The starting design is a 65-residue minibinder whose two helices lie against a largely helical patch of a zinc-binding dehydrogenase from Pseudomonadota. Nothing here is measured: every structure and outcome is a computed prediction.

Target sequence: MRTSADAVSRNTSKRIFATILTKGLTAWMAINAMAKPGEGDHALVQGASGGVGNLLARWLRARGITVIGTGSQRKLADLEQAVDHAFAYETVALDEHIRTLAPNGVDIVYELVGATTFATTLGVIRDGGTIAVIGAASGGAAIDETGLSRRGIRLVRGSTGQHVTKDNLQAAADEVFDAWRNGVFGTVSARKYPLPEAQLAHADILERRGDGPTVLVP

Starting binder: GLSPEEALSEQERVMEEFLSEYEPIKATFLRDKSAAEGLGSQVALDAAFARFQSRLNELIARYAQ

The predicted pose of the binder on its target:
Amino acid sequence: MRTSADAVSRNTSKRIFATILTKGLTAWMAINAMAKPGEGDHALVQGASGGVGNLLARWLRARGITVIGTGSQRKLADLEQAVDHAFAYETVALDEHIRTLAPNGVDIVYELVGATTFATTLGVIRDGGTIAVIGAASGGAAIDETGLSRRGIRLVRGSTGQHVTKDNLQAAADEVFDAWRNGVFGTVSARKYPLPEAQLAHADILERRGDGPTVLVP
Amino acid sequence: GLSPEEALSEQERVMEEFLSEYEPIKATFLRDKSAAEGLGSQVALDAAFARFQSRLNELIARYAQ
């Protein structure tokens, strides 16, 4: 018979897993529906210390991608466990540091932060690369789409509800659970992954529709 | 709370519990999907997807509480 303390611990662990599954579907969307990386690619994850960003970065690494990640200085130690190269947002001349690692620019940027990071994103994305705009934790960025088009940069926007459909939900869920079972996401604490928004559990992913993804074509 | 080792063990136990409930939902969906494809029925296929979505959402909601 479980004690009261054990029951509380189990409920917290269950909430952590529900949060991981919801955020894992967002990471799945980023990799498989918005910007699929190629072998040998360098990817920048803006906001890799956040819940979605951390799972995404770990998953990219498990797929053999060289991952550069940004996060708050406070979270830098945890960020270093998730990526190949970690930088605080506050890093002076951050774009120059990233360019040292990827002199021709990175192949993909997964942008979870928005307004405060987008100038760096533009400075480090290679011509012909892809920017996936997944979140805007600092607010939406003003995006010069003509400028991106001239550089051959593909811009993909959207939410989980636009990219995870009834037709791919089972496959996406399988991949998240497989990654989880295989330890791809590491050990997760309650403080790092708050209780999920009700997107998946609420059917918002599958019932609401927003605008389709915005893609800049050459 | 739990020590890091205890937290990892608890997460693994909850993971296995959740997956043991998910596997029958997945198995039912795959059978229903295959049957619908064999019939060439889009109505049956749409129903199979809707049932899977509903069951998965119910399962996740139980774990979100």
């Amino acid at each position: 018979m479980r004690t009261s303390a054990d029951a509380v611990s189990r409920n917290t662990s269950k909430r952590i897993f529900a949060t991981i599954l919801t955020k894992g579907l967002t990471a799945w969307m980023a990799i498989n529906a918005m910007a699929k990386p190629g072998e040998g690619d360098h990817a920048l994850v803006q906001g890799a210390s956040g819940g979605v960003g951390n799972l995404l970065a770990r998953w990219l690494r498990a797929r053999g991608i060289t991952v550069i990640g940004t996060g708050s200085q406070r979270k830098l130690a945890d960020l270093e466990q998730a990526v190949d190269h970690a930088f605080a947002y506050e890093t002076v001349a951050l774009d120059e540091h990233i360019r040292t690692l990827a002199p021709n620019g990175v192949d993909i940027v997964y942008e979870l932060v928005g307004a405060t990071t987008f100038a760096t994103t533009l400075g480090v994305i290679r011509d012909g690369g892809t920017i996936a705009v997944i979140g805007a934790a600092s607010g939406g960025a003003a995006i010069d789409e003509t400028g991106l088009s001239r550089r051959g940069i593909r811009l993909v926007r959207g939410s989980t509800g636009q990219h995870v459909t009834k037709d791919n939900l089972q496959a996406a869920a399988d991949e998240v659970f497989d990654a989880w079972r295989n330890g791809v996401f590491g050990t997760v604490s309650a403080r790092k992954y708050p209780l999920p928004e009700a997107q998946l559990a609420h059917a918002d992913i599958l019932e609401r529709r927003g605008d389709g993804p915005t893609v800049l074509v050459p | 709370g739990l020590s890091p080792e205890e937290a990892l063990s608890e997460q693994e136990r909850v993971m296995e519990e959740f997956l043991s409930e998910y596997e029958p939902i997945k198995a039912t969906f795959l059978r229903d999907k295959s049957a619908a494809e064999g019939l060439g029925s889009q109505v049956a296929l749409d129903a199979a997807f809707a049932r899977f979505q509903s069951r998965l959402n119910e399962l996740i909601a139980r774990y979100a509480q």

The binder's first helix sets Val14, Met15, Phe18 and Tyr22 along a surface that includes target Ser13, Leu21, Phe177 and Trp180. Its second helix covers target Lys166 and Leu169, and salt bridges reach target Arg10, Lys166 and Asp174. Each mutant is built on the best binder so far, called the baseline, and compared with it.

The first substitution, p.Lys26Tyr, replaces a first-helix lysine that forms a salt bridge with target Asp174. The modelled interface deteriorates sharply. No reliable placement emerges for this binder, perhaps because a bulky, neutral ring cannot replace the charge pairing.

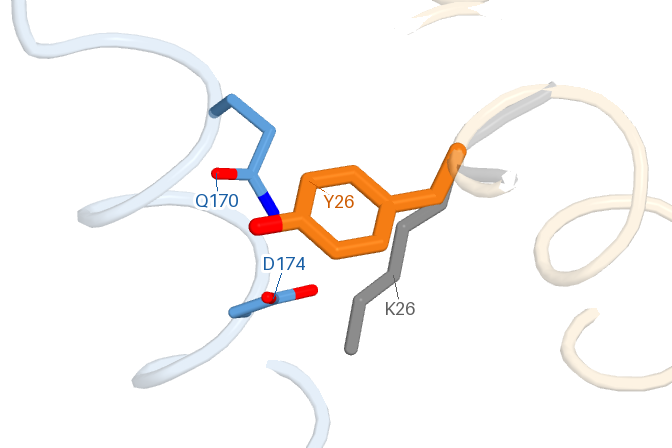
Binder p.Lys26Tyr, overlaid on the earlier pose near target Gln170 and Asp174, with the old side chain gray, the new one orange and target residues blue. Dashes in these pictures mark polar contacts in a single prediction; the description keeps to bonds found in a majority of the models.

On the same helix, p.Glu17Asp shortens the acid that pairs with target Arg10. It is predicted to be tolerated, with no real gain, so Glu17 stays. Aspartate keeps the salt bridge, suggesting that either length serves here.

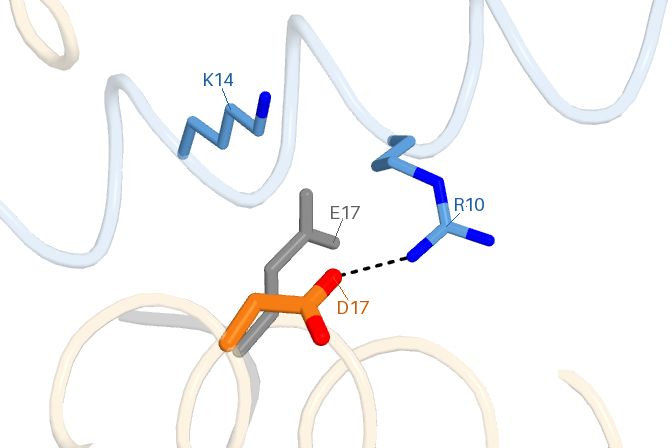
Binder p.Glu17Asp beside target Arg10 and Lys14.

With p.Tyr22His, the binder trades a ring that hydrogen-bonds to target Asp174 and rests against target Phe177. This mutant comes out far behind in the prediction. Its position on the target is uncertain; histidine may be too short and polar to do both jobs.

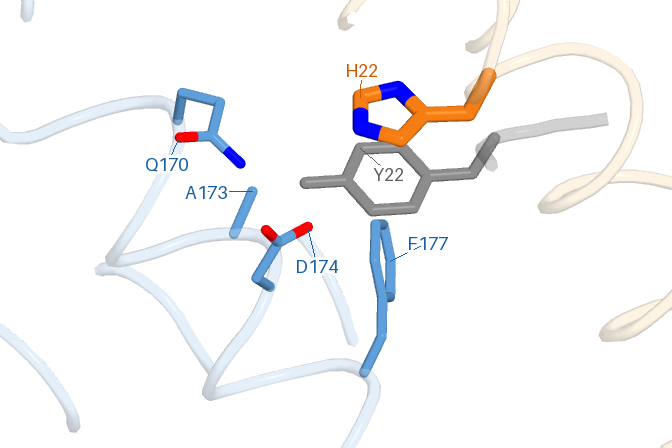
Binder p.Tyr22His with target Gln170, Ala173, Asp174 and Phe177.

In the second helix, p.Ala61Asp changes an alanine with no lasting target contact. The prediction hardly moves, and the baseline stands. Aspartate finds no steady partner either, which probably explains the indifference.

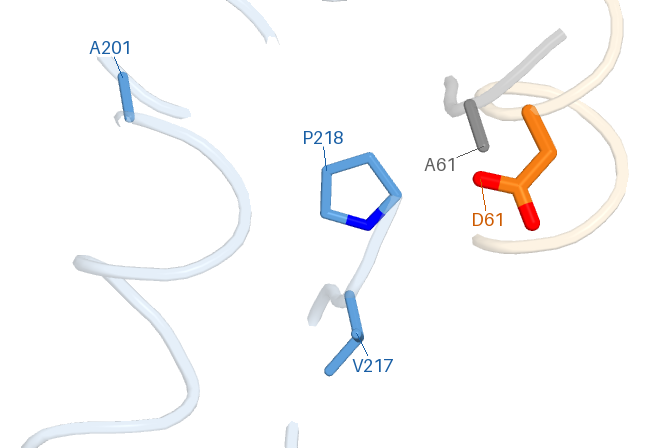
Binder p.Ala61Asp with target Ala201, Val217 and Pro218.

Next, p.Glu10Leu replaces a first-helix glutamate lying against target Arg10. The modelled interface improves, and this becomes the baseline. Leucine touches target Ser9, Arg10 and Ser13, while distant binder Asn57 gains hydrogen bonds to the backbone of target Val215 and Leu216. Arginine has a hydrocarbon stem, and covering it may matter more here than offering an opposite charge.

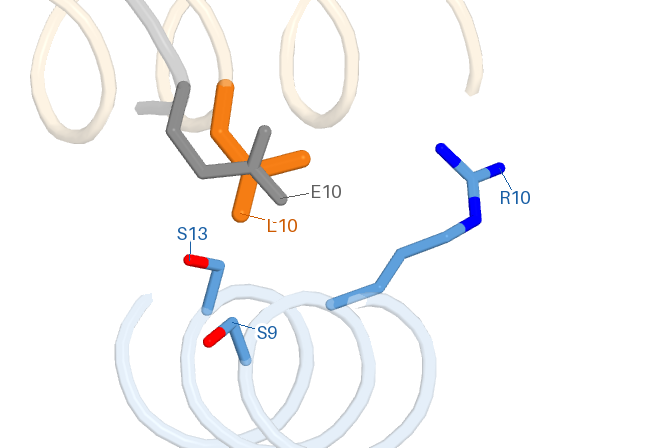
Binder p.Glu10Leu beside target Ser9, Arg10 and Ser13.

One mutant combines p.Glu16Ile and p.Leu19Gln in the first helix, where the glutamate grazes target Arg181 and the leucine meets target Phe177. The pair is predicted to be damaging and is dropped. Isoleucine has no stable contact, and glutamine exchanges the aromatic neighbour for a hydrogen bond to target Arg181. Lost hydrophobic contact is a plausible cause, though the two effects cannot be separated.

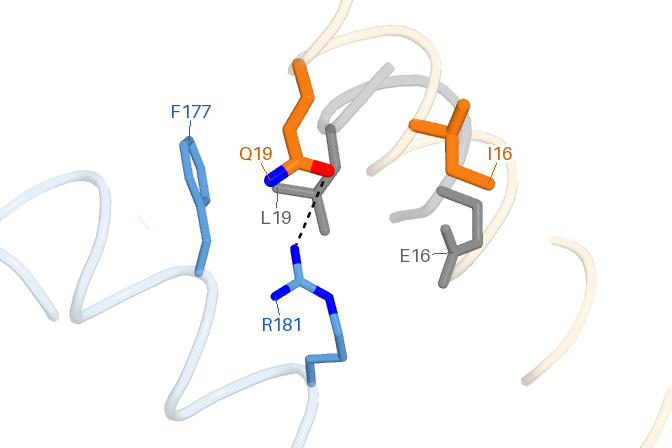
Binder p.Leu19Gln and p.Glu16Ile with target Phe177 and Arg181.

The substitution p.Val14Ser alters a valine nestled against target Ser13 and Lys14. The predicted damage is large. Serine touches target Phe17 instead, binder Phe18 loses target Leu21, and binder Asn57 loses its backbone partners. Valine's branched, nonpolar shape probably helps seat the whole binder.

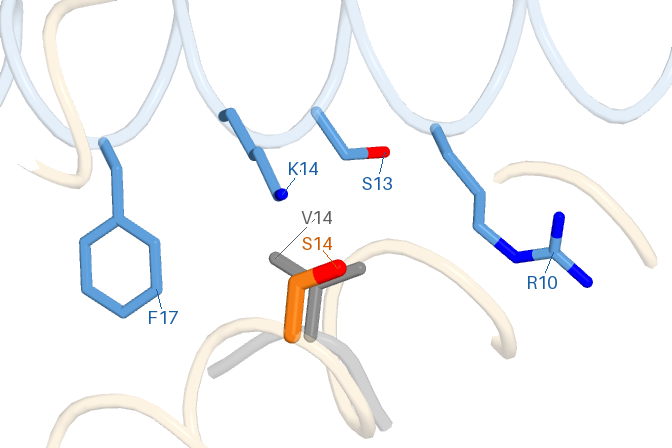
Binder p.Val14Ser among target Arg10, Ser13, Lys14 and Phe17.

At the rim, p.Glu16Trp again replaces the glutamate that brushes target Arg181. The mutant comes out behind in the prediction. Tryptophan lies against that arginine, but binder Asn57 gives up its hydrogen bonds to the target backbone. Both mutants that remove Glu16 fall behind, so an acid near the arginine may be useful.

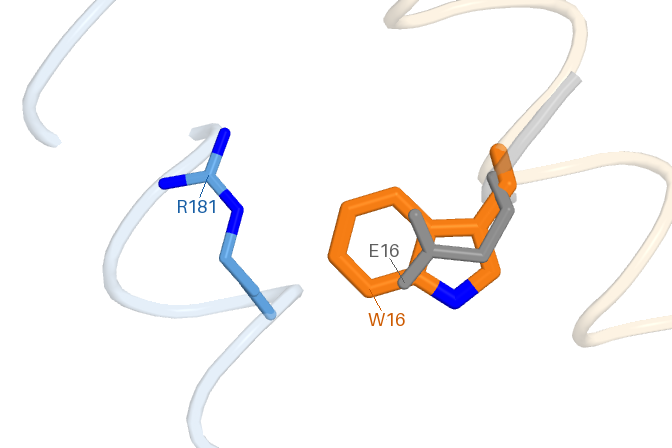
Binder p.Glu16Trp beside target Arg181.

Earlier in that helix, p.Gln11Leu removes a glutamine that hydrogen-bonds to the backbone of target Val188. The prediction is about level, and Gln11 is retained. Leucine reaches target Ser13, Ile16, Phe17, Trp180 and Val188, so broader nonpolar contact may simply offset the lost bond.

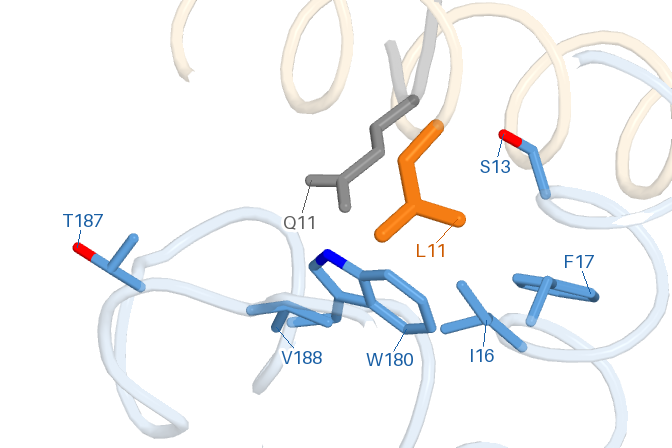
Binder p.Gln11Leu among target Ser13, Ile16, Phe17, Trp180 and Val188.

Two first-helix substitutions arrive together, p.Met15Tyr and p.Phe29Trp. The methionine contacts target Phe17, Trp180 and Arg181, and the phenylalanine contacts target Gln170. The combination is predicted to be advantageous, and both join the baseline. The new rings keep those partners as the binder shifts, bringing its Leu8, Tyr22 and Lys26 against target Val188, Ala173 and Gln170, respectively. Larger aromatics may fill the interface better, but neither can be credited alone.

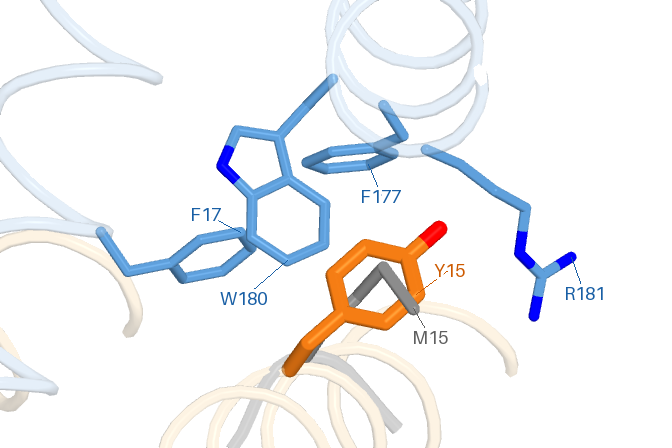
Binder p.Met15Tyr with target Phe17, Phe177, Trp180 and Arg181.

On the second helix, p.Ile60Gln swaps out an isoleucine resting on target Ala18. The modelled interface deteriorates badly. Glutamine hydrogen-bonds to target Thr22 and the Ala18 backbone and touches target Leu21, yet binder Phe18, Tyr22 and Gln53 each lose contact elsewhere. The new bonds apparently fail to repay the cost of putting an amide on a mostly nonpolar patch.

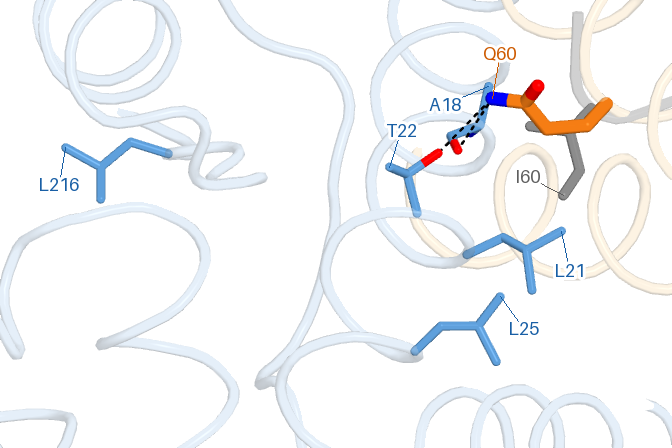
Binder p.Ile60Gln near target Ala18, Leu21, Thr22, Leu25 and Leu216.

Another second-helix substitution, p.Gln42Asp, changes a glutamine that only skims target Lys166. It is predicted to be tolerated, without benefit, and is not kept. Aspartate makes no steady contact and is perhaps too short to reach the lysine.

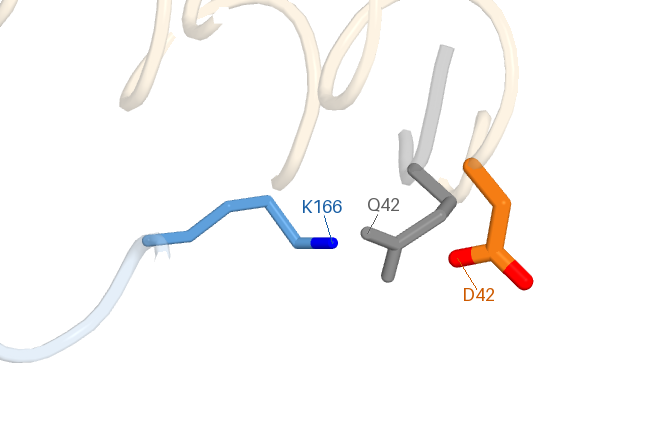
Binder p.Gln42Asp with target Lys166.

In the middle of the first helix, p.Phe18Met replaces a ring lodged among target Phe17, Leu21 and Phe177. This mutant comes out ahead in the prediction and becomes the baseline. Methionine keeps those neighbours, and binder Tyr15 and Tyr22 gain hydrogen bonds to the backbone of target Phe177 and Gln170, respectively, although contacts with target Val188 and Leu216 lapse. A flexible side chain may let the helix settle more comfortably.

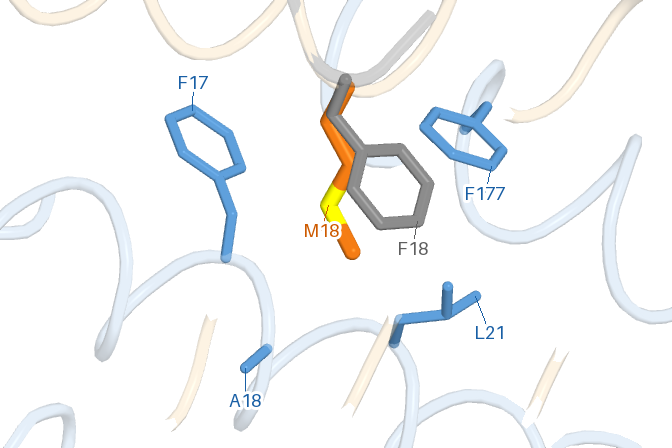
Binder p.Phe18Met among target Phe17, Ala18, Leu21 and Phe177.

Near the binder's C-terminus, p.Ala64Leu enlarges an alanine in marginal contact with target Arg15 and Ala18. The predicted outcome is essentially unchanged, so alanine remains. Leucine leans on target Ala18 and makes a backbone hydrogen bond with target Arg15, but binder Met18 loses target Leu21, possibly cancelling the gain.

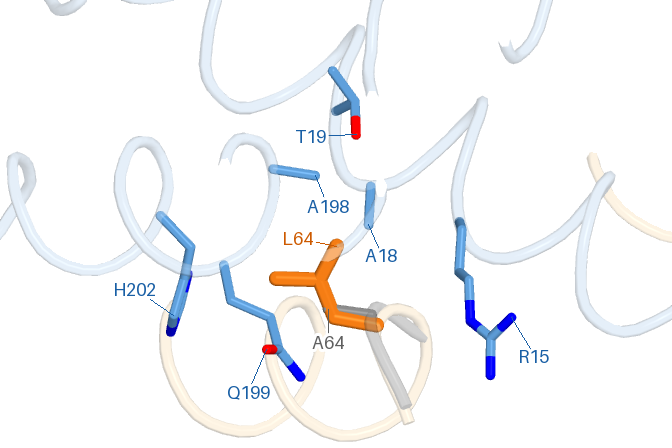
Binder p.Ala64Leu, with the old binder overlaid on the new pose, near target Arg15, Ala18, Thr19 and His202.

The pairing of p.Tyr15Phe and p.Phe49Asp involves both helices. The tyrosine sits among target Phe17, Phe177, Trp180 and Arg181, hydrogen-bonding to that arginine and the Phe177 backbone; binder Phe49 covers target Val164, Thr165, Lys166 and Leu169. The modelled interface deteriorates greatly, and neither substitution is kept. The binder shifts, and its Phe15 keeps the neighbours but lacks the hydrogen bonds. Its Asp49 rests only against target Lys166 and lies close to target Asp167. Lost bonds, lost nonpolar cover and charge repulsion could all contribute.

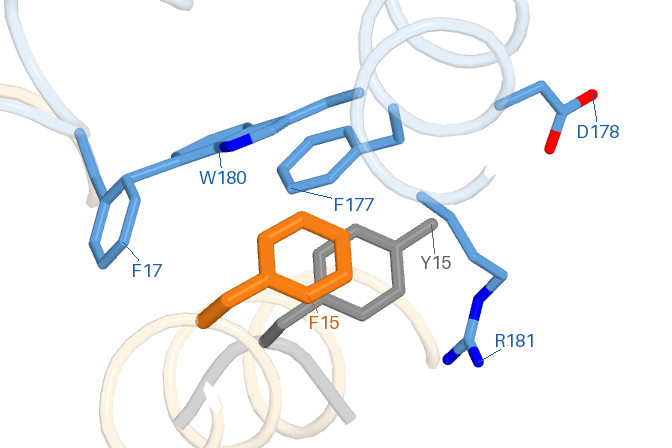
Binder p.Tyr15Phe with target Phe17, Phe177, Asp178, Trp180 and Arg181.

The best design overall carries p.Glu10Leu, p.Met15Tyr, p.Phe18Met and p.Phe29Trp. It comes out far ahead of the start in the prediction, with a confidently modelled interface.

Final binder: GLSPEEALSLQERVYEEMLSEYEPIKATWLRDKSAAEGLGSQVALDAAFARFQSRLNELIARYAQ

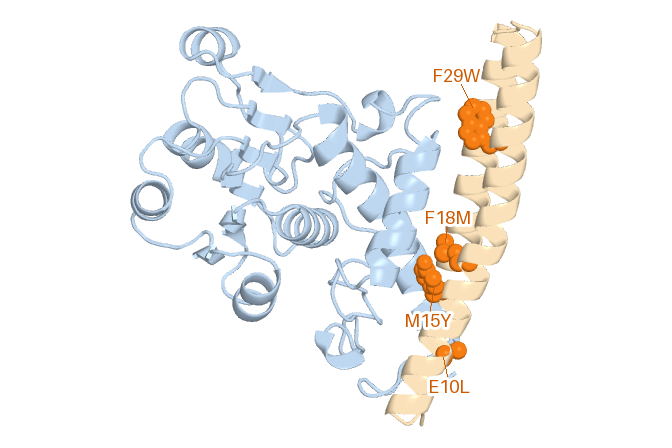
The final complex, with the target pale blue, the binder pale orange and side chains that differ from the start as orange spheres.

Against this target, the predictions favor a largely nonpolar binder face: Leu10 against target Arg10, Val14 and flexible Met18 around target Phe17, and Ile60 over target Ala18 and Leu21. They also favor binder Tyr15 and Trp29 together, and keeping binder Phe49 over the target's Val164 to Leu169 stretch, though that evidence comes from paired substitutions. Target Asp174 appears best served by the binder's hydrogen-bonding Tyr22 and positive Lys26, while either acid at binder position 17 suits target Arg10.

The predictions argue against polar replacements at binder positions 14 and 60, and less certainly at 19 and 49, as well as bulky hydrophobic residues at 16. Extra contacts alone are a poor guide, since a local gain can come with losses elsewhere on the binder.